Interviewer: A tyrosine sits on an exposed strand of our target, Bacillus coenzyme PQQ synthesis protein D (PqqD), with a 63-residue minibinder modelled against it.

The target is: MDIQKDSRITFKKEIFTSKGENNFVILNYETGIYLGLDEMGAMFWELLKRFEELQVIVNHVINEYEVEEDQVWQDLYRFIEKLVHHQIVTVNEHVKG

The starting binder is: QKKRYKGKVKILTDKLDEKGKSTAKWEYDDGTTAYLVVEVDENGEFSHRLYDPEEFEELLEEN

Predicted structure:
Amino acid sequence: MDIQKDSRITFKKEIFTSKGENNFVILNYETGIYLGLDEMGAMFWELLKRFEELQVIVNHVINEYEVEEDQVWQDLYRFIEKLVHHQIVTVNEHVKG
Amino acid sequence: QKKRYKGKVKILTDKLDEKGKSTAKWEYDDGTTAYLVVEVDENGEFSHRLYDPEEFEELLEEN
């Protein structure tokens, strides 16, 4: 999967979510497979729901946590790849100019 | 004041049984464990609860 800094994601309609205090669970009801997310995963999920631009998400994280930008990109890409793999989101490329 | 960045995202994956239920053991990198109980009820409502081991033992004793 070729996720880039200007990539956009689309959430599948076939998902249910359940929010816990320090965790989150996502179910794709077409496959019957669910994902349990820990505190960091829940944070990334909430940011993905709030912001369309991945750079904005990364900026939020570096403003709140002691972490370098490159590390956040690496973790965010890995998180999105798992969401794609388990059919929770799809990746849409920004139109090239 | 910035928070400490944990640096990992732990994702547990599993599948609901034919009754719409699942119990899965969730092992974290720091050696702690939890039990994730997931359910879709007859009305289609999706819910979960995370139990620490002591809470899970109490759940089993009650059932």

How do they meet?

Designer: That tyrosine is the target's Tyr34. The binder's first strand pairs with the backbone there, while its fourth lies against target Phe16, Ser18 and Val25. Its N-terminal loop reaches across the target's helices, around Met40 and Tyr65. None of these binders has been made or tested, so every structure and outcome is a prediction.

Interviewer: Does F46L improve complementarity with the target?

Designer: Yes, predicted binding improves, and this becomes the working design. On the binder's fourth strand, Leu46 keeps phenylalanine's contacts with target Phe16, Thr17, Ser18 and Leu27, but gives up Val25 and Ile26. The smaller, more flexible side chain may settle more comfortably here despite touching less.

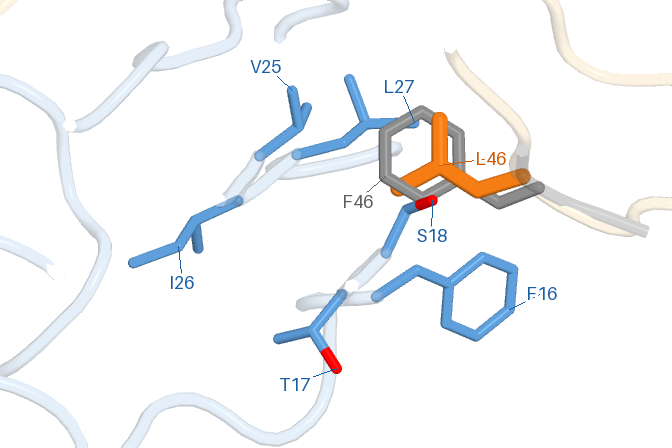
F46L, with the old side chain in gray, the new in orange, and target Phe16, Thr17, Ser18, Val25, Ile26 and Leu27 in blue. Only one of the repeated predictions is pictured each time, with dashes for its possible hydrogen bonds; the text counts only contacts that most of the models share.

Interviewer: Would K8G/L16I/L46Y be preferred over the working design?

Designer: No, the working design is predicted to bind far better. In the binder's loops, Gly8 gains a backbone hydrogen bond to target Asp75, while Ile16 loses target Leu27. Binder Tyr46 loses target Thr17 and Ser18. Poorer packing against the target's sheet is plausible, but no single mutation can be blamed.

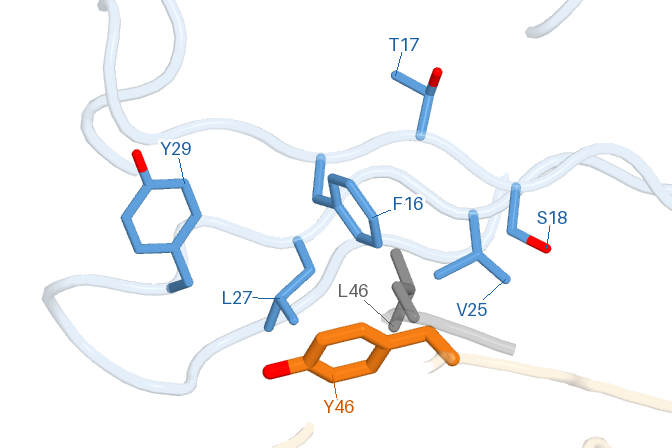
L46Y beside target Phe16, Thr17, Ser18 and Leu27.

Interviewer: Would the binder bind better or worse after G44E?

Designer: Neither, predicted binding is similar. Gly44, on the binder's fourth strand, only grazes target Phe16. Glutamate rests against that ring to no evident benefit, so glycine stays.

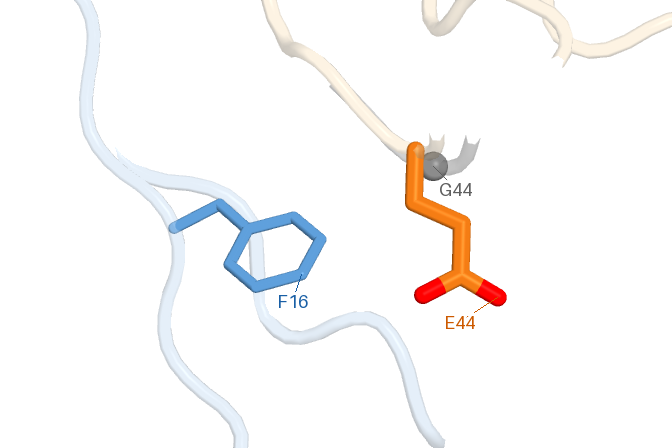
G44E beside target Phe16.

Interviewer: Does G44A improve the fit there?

Designer: No, modelled binding is essentially unchanged. Alanine's methyl group also reaches target Phe16. With neither a charged nor a small nonpolar side chain helping, this contact seems peripheral.

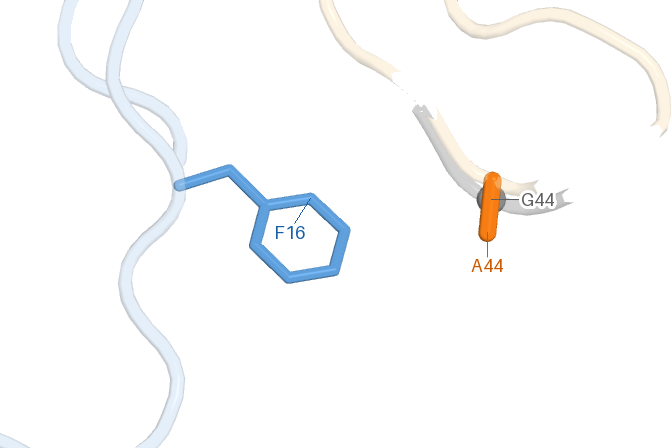
G44A beside target Phe16.

Interviewer: Would the H48F variant be preferred for engaging the target?

Designer: No, the working design is expected to bind better. His48, on the binder's fourth strand, hydrogen-bonds to target Ser18 and Asn23. Phenylalanine spreads farther, reaching target Gly20 and Phe24, but cannot form those bonds. This polar patch seems to value hydrogen bonding above extra coverage.

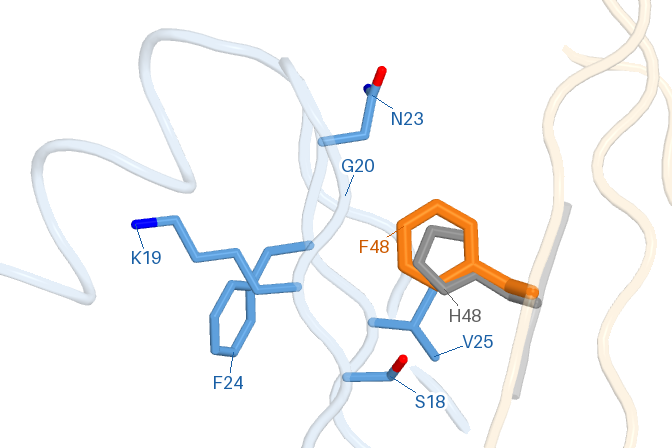
H48F among target Ser18, Lys19, Gly20, Asn23, Phe24 and Val25.

Interviewer: Is binding better or worse after V9P?

Designer: Better, by prediction, and it joins the working design. In the binder's N-terminal loop, proline covers the same target residues as valine: Met40, Gly41, Phe44 and Phe79. Neighbouring binder Lys8 now leans on target Asp75. Proline restricts the backbone, so it may hold the loop in a suitable shape while still supplying a nonpolar surface.

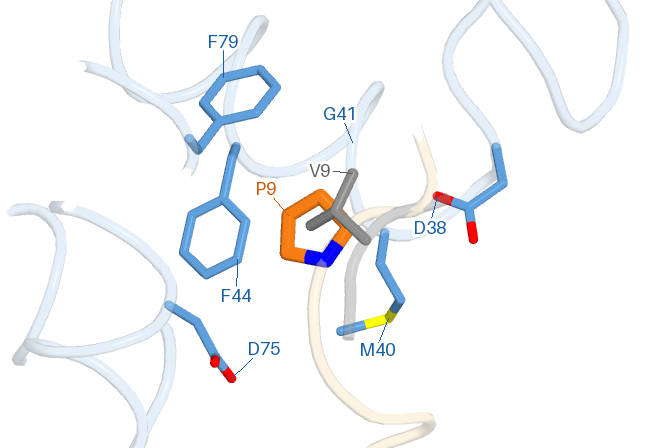
V9P with target Met40, Gly41, Phe44, Asp75 and Phe79.

Interviewer: Does K3R make the interface more complementary?

Designer: No, computed binding stays about level, so it is not kept here. Arginine preserves this binder loop's backbone hydrogen bonds to target Glu64 and Glu66, adding salt bridges to Glu39 and Glu64 and a hydrogen bond to Tyr65. Such surface interactions compete with water, which may limit their worth.

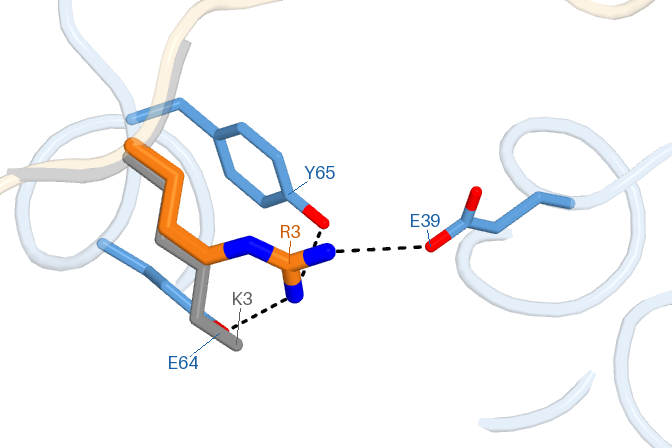
K3R with target Glu39, Glu64 and Tyr65.

Interviewer: Would L16P/S22N/L50E be favored over the working design?

Designer: No, its predicted binding is far worse. Binder Leu16 lies against target Leu27 and Tyr34 and shares a backbone hydrogen bond with Gly32; proline, which has no amide hydrogen, largely loses contact. Binder Asn22 drops serine's hydrogen bond to target Tyr34, and binder Glu50 scarcely reaches target Asn23. Binder Asp14 also comes unpaired from Tyr34. The strand pairing appears to fray, though the mutations' separate effects are unknown.

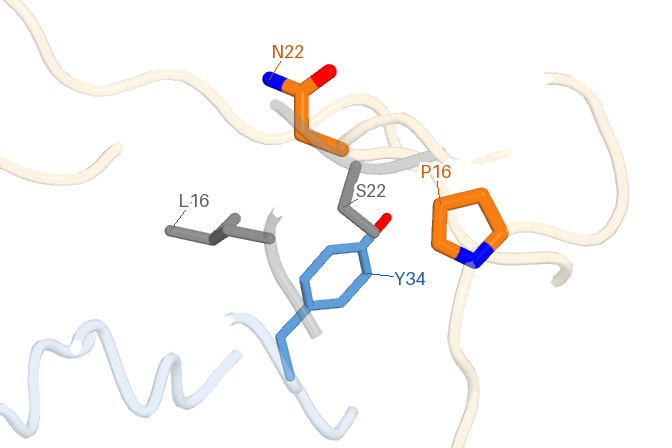
L16P and S22N near target Tyr34, with the old binder overlaid on the new pose.

Interviewer: Would the binder bind better or worse after Y5T?

Designer: Worse, the prediction says. Tyr5, in the binder's N-terminal loop, nestles among target Met40, Val61, Tyr65 and Val67 and hydrogen-bonds to Asp75. Threonine retains only Tyr65 and Val67, and is probably too short to fill the space.

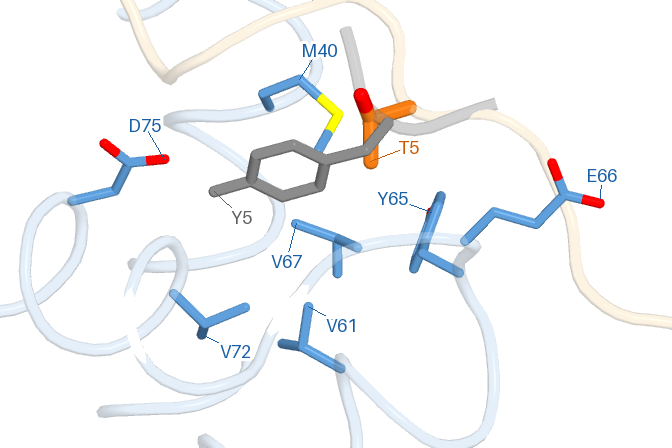
Y5T among target Met40, Val61, Tyr65, Val67 and Asp75.

Interviewer: Does T13I give a better match to the target?

Designer: No, expected binding is about the same. On the binder's first strand, either residue touches target Leu35 and His86. Both are beta-branched and suit a strand, and the added hydrophobicity finds no new partner.

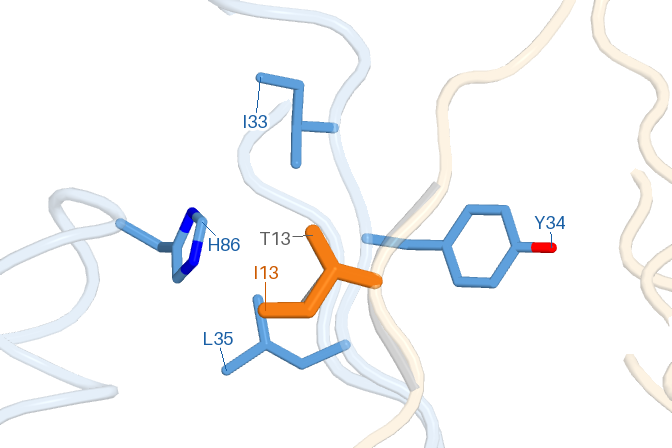
T13I beside target Ile33, Tyr34, Leu35 and His86.

Interviewer: Would K3R/K8R/K10N be preferred over the working design?

Designer: Yes, it is predicted to bind better, and all three mutations carry forward. Binder Arg3 again forms salt bridges with target Glu39 and Glu64. Binder Arg8 keeps target Asp75 and now lies against Arg78, despite their like charges. On the binder's first strand, Asn10 keeps the backbone bonds to target Asp38 and adds a side-chain hydrogen bond to it. Since K3R alone changes little, the gain presumably needs one or both of the others, perhaps in combination with it.

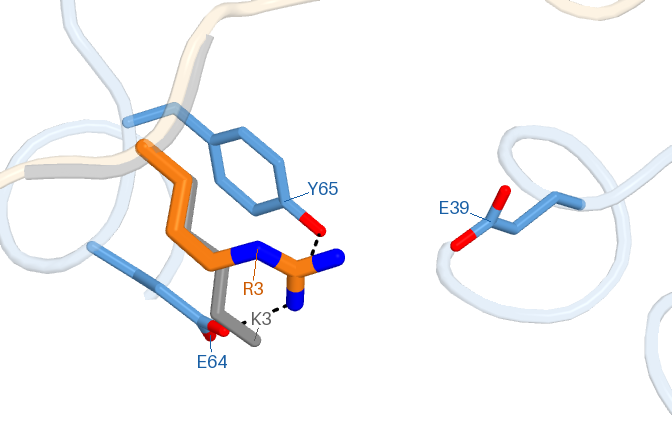
K3R near target Glu39, Glu64 and Tyr65.

Interviewer: Would the binder do better or worse with D14G?

Designer: Neither, modelled binding is similar. Glycine loses aspartate's packing against target Tyr34, but their backbone pairing survives. The backbone seems to be what matters at this spot on the binder's first strand. Aspartate stays.

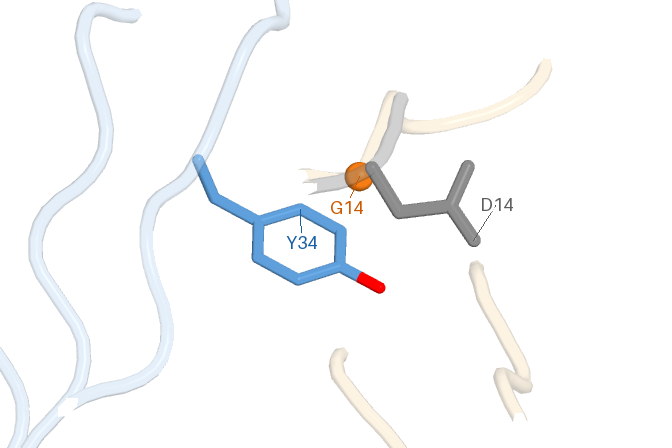
D14G beside target Tyr34.

Interviewer: Does Y5M improve complementarity?

Designer: No, predicted binding worsens. Methionine touches target Met40, Tyr65 and Val67, but loses Val61 and the hydrogen bond to Asp75. A new salt bridge from binder Arg8 to Asp75 apparently cannot compensate. Together with Y5T, this suggests the site favors tyrosine's ring, its hydroxyl, or both.

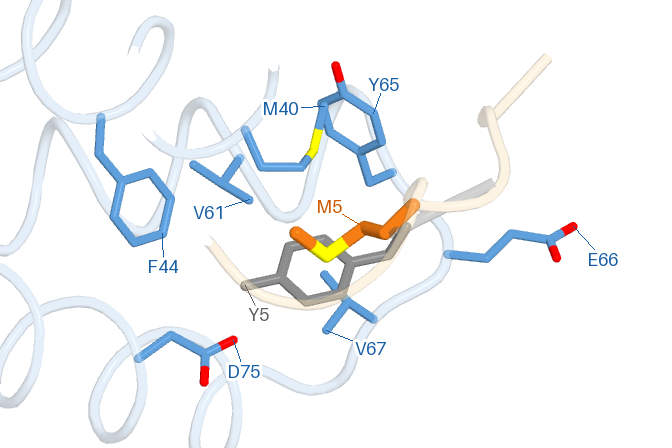
Y5M among target Met40, Val61, Tyr65, Val67 and Asp75.

Interviewer: Would K6M be the preferred variant?

Designer: No, neither is expected to bind better, so lysine remains. Methionine keeps this binder loop against target Met40 but gives up the salt bridge to Glu39, which therefore seems to contribute little.

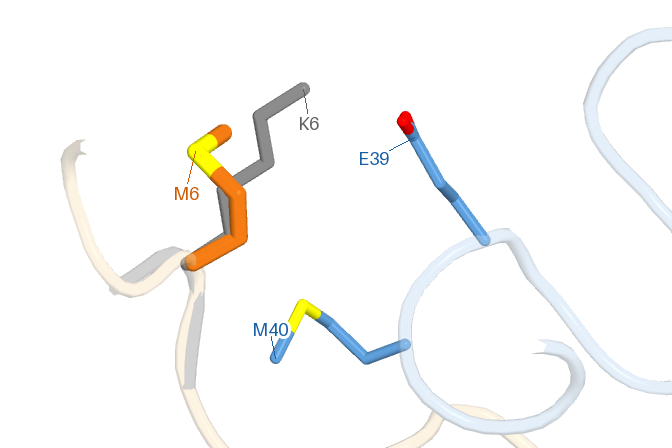
K6M beside target Glu39 and Met40.

Interviewer: Is binding stronger or weaker with T13I/D14G/K25R?

Designer: Neither, it is computed to be similar. Binder Ile13 adds target Leu35 to its contact with His86, while binder Gly14 keeps only the backbone pairing with target Tyr34. Position 25, on the binder's second strand, has no lasting target contact either way. This echoes the single mutations at 13 and 14, and none is adopted.

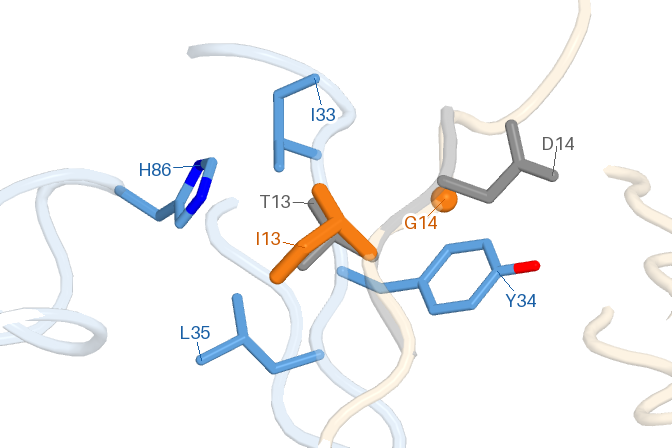
T13I and D14G along target Ile33, Tyr34, Leu35 and His86.

Interviewer: Does E62A improve the interface?

Designer: No, predicted binding hardly moves. Position 62 is in the binder's helix, where neither glutamate nor alanine steadily touches the target.

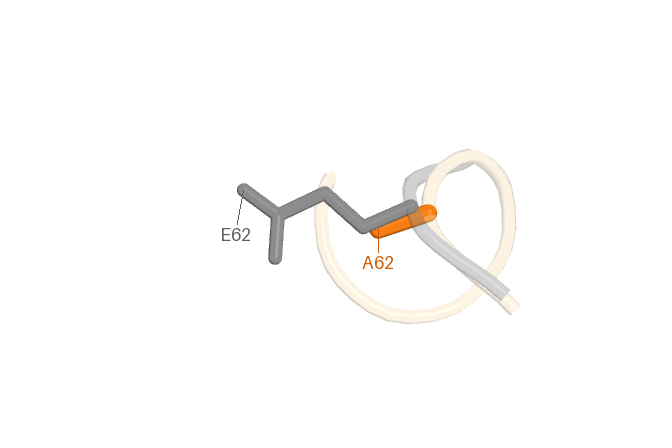
E62A, with no target residue close enough to draw.

Interviewer: Would K6R/L46Y/L50A be chosen over the working design?

Designer: No, the working design binds far better in the prediction. Binder Arg6 keeps lysine's contacts. Binder Tyr46 trades target Thr17 and Leu27 for Val25, which binder Leu36 and Val38 no longer touch. Ala50, on the binder's fourth strand, hardly reaches target Asn23. Both designs containing L46Y fare badly, as do both that replace Leu50, but neither change appears alone.

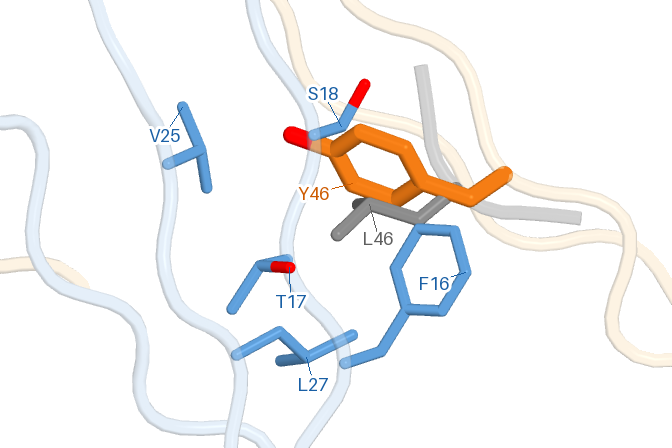
L46Y with target Phe16, Thr17, Ser18, Val25 and Leu27.

Interviewer: Would binding be better or worse after L59W?

Designer: Neither, it is expected to be similar. This is another position in the binder's helix, and even tryptophan's bulk creates no persistent target contact. Leucine stays.

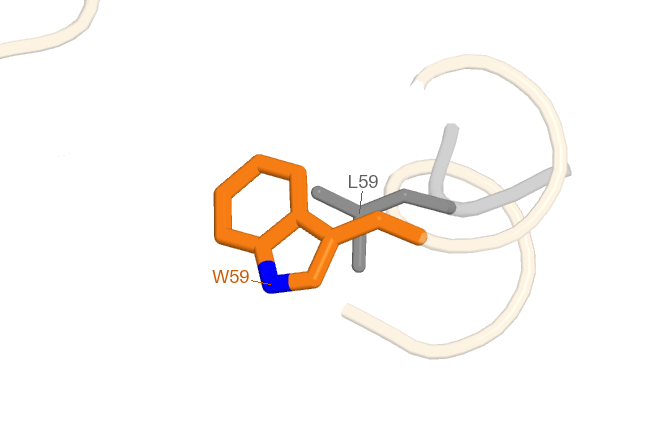
L59W, with no target residue near enough to show.

Interviewer: Does P9F fit the target better?

Designer: No, modelled binding worsens. Phenylalanine keeps target Met40, Phe44 and Phe79 but exchanges Gly41 for Arg78, while binder Arg8 loses its packing against target Asp75 and Arg78. The large ring may displace its neighbour, and the loop may miss proline's rigidity.

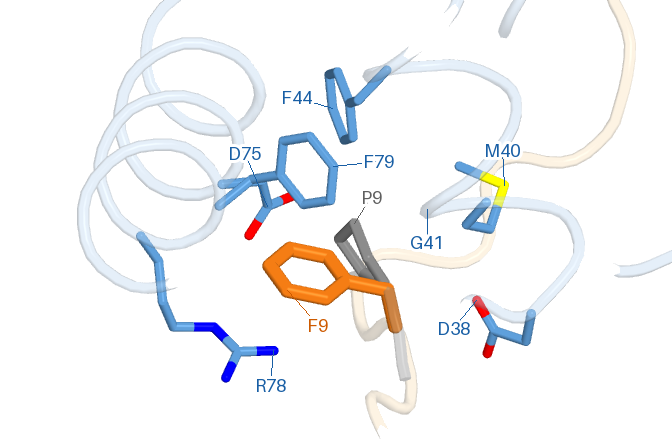
P9F among target Met40, Gly41, Phe44, Asp75, Arg78 and Phe79.

Interviewer: Which design comes out best overall?

Designer: The one carrying K3R/K8R/V9P/K10N/F46L, which is predicted to bind far better than the start, with a confidently modelled interface.

Its sequence is: QKRRYKGRPNILTDKLDEKGKSTAKWEYDDGTTAYLVVEVDENGELSHRLYDPEEFEELLEEN

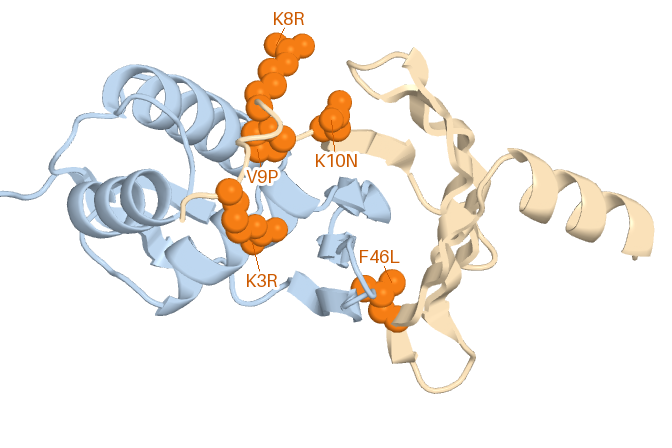
The final complex, with the target pale blue, the binder pale orange, and side chains that differ from the start as orange spheres.

Interviewer: What does this target want from a binder?

Designer: The predictions favor a binder whose residues 10, 12, 14 and 16 pair with the backbone of target Asp38, Gly36, Tyr34 and Gly32. Binder Ile11 sits against target Leu35, Leu37 and Phe79, though no mutation probes it.

Over the target's helices, they favor tyrosine at binder position 5, combining nonpolar packing with a hydrogen bond to target Asp75, and compact, rigid proline at 9. Binder Arg3, Arg8 and Asn10 help as a set. Against the target's sheet, they favor leucine over phenylalanine at binder position 46, and a hydrogen-bonding histidine at 48.

They argue against threonine or methionine at binder position 5, and phenylalanine at 9 or 48. Tyrosine at 46 and replacements of binder Leu16, Ser22 or Leu50 are suspect, but only on evidence from combined mutations. The changes at binder positions 6, 13, 14, 25, 44, 59 and 62 can be accommodated with little predicted effect. Extra contact alone is a poor guide here: the predictions favor intact strand pairing and side chains whose size and polarity match their patch of the target.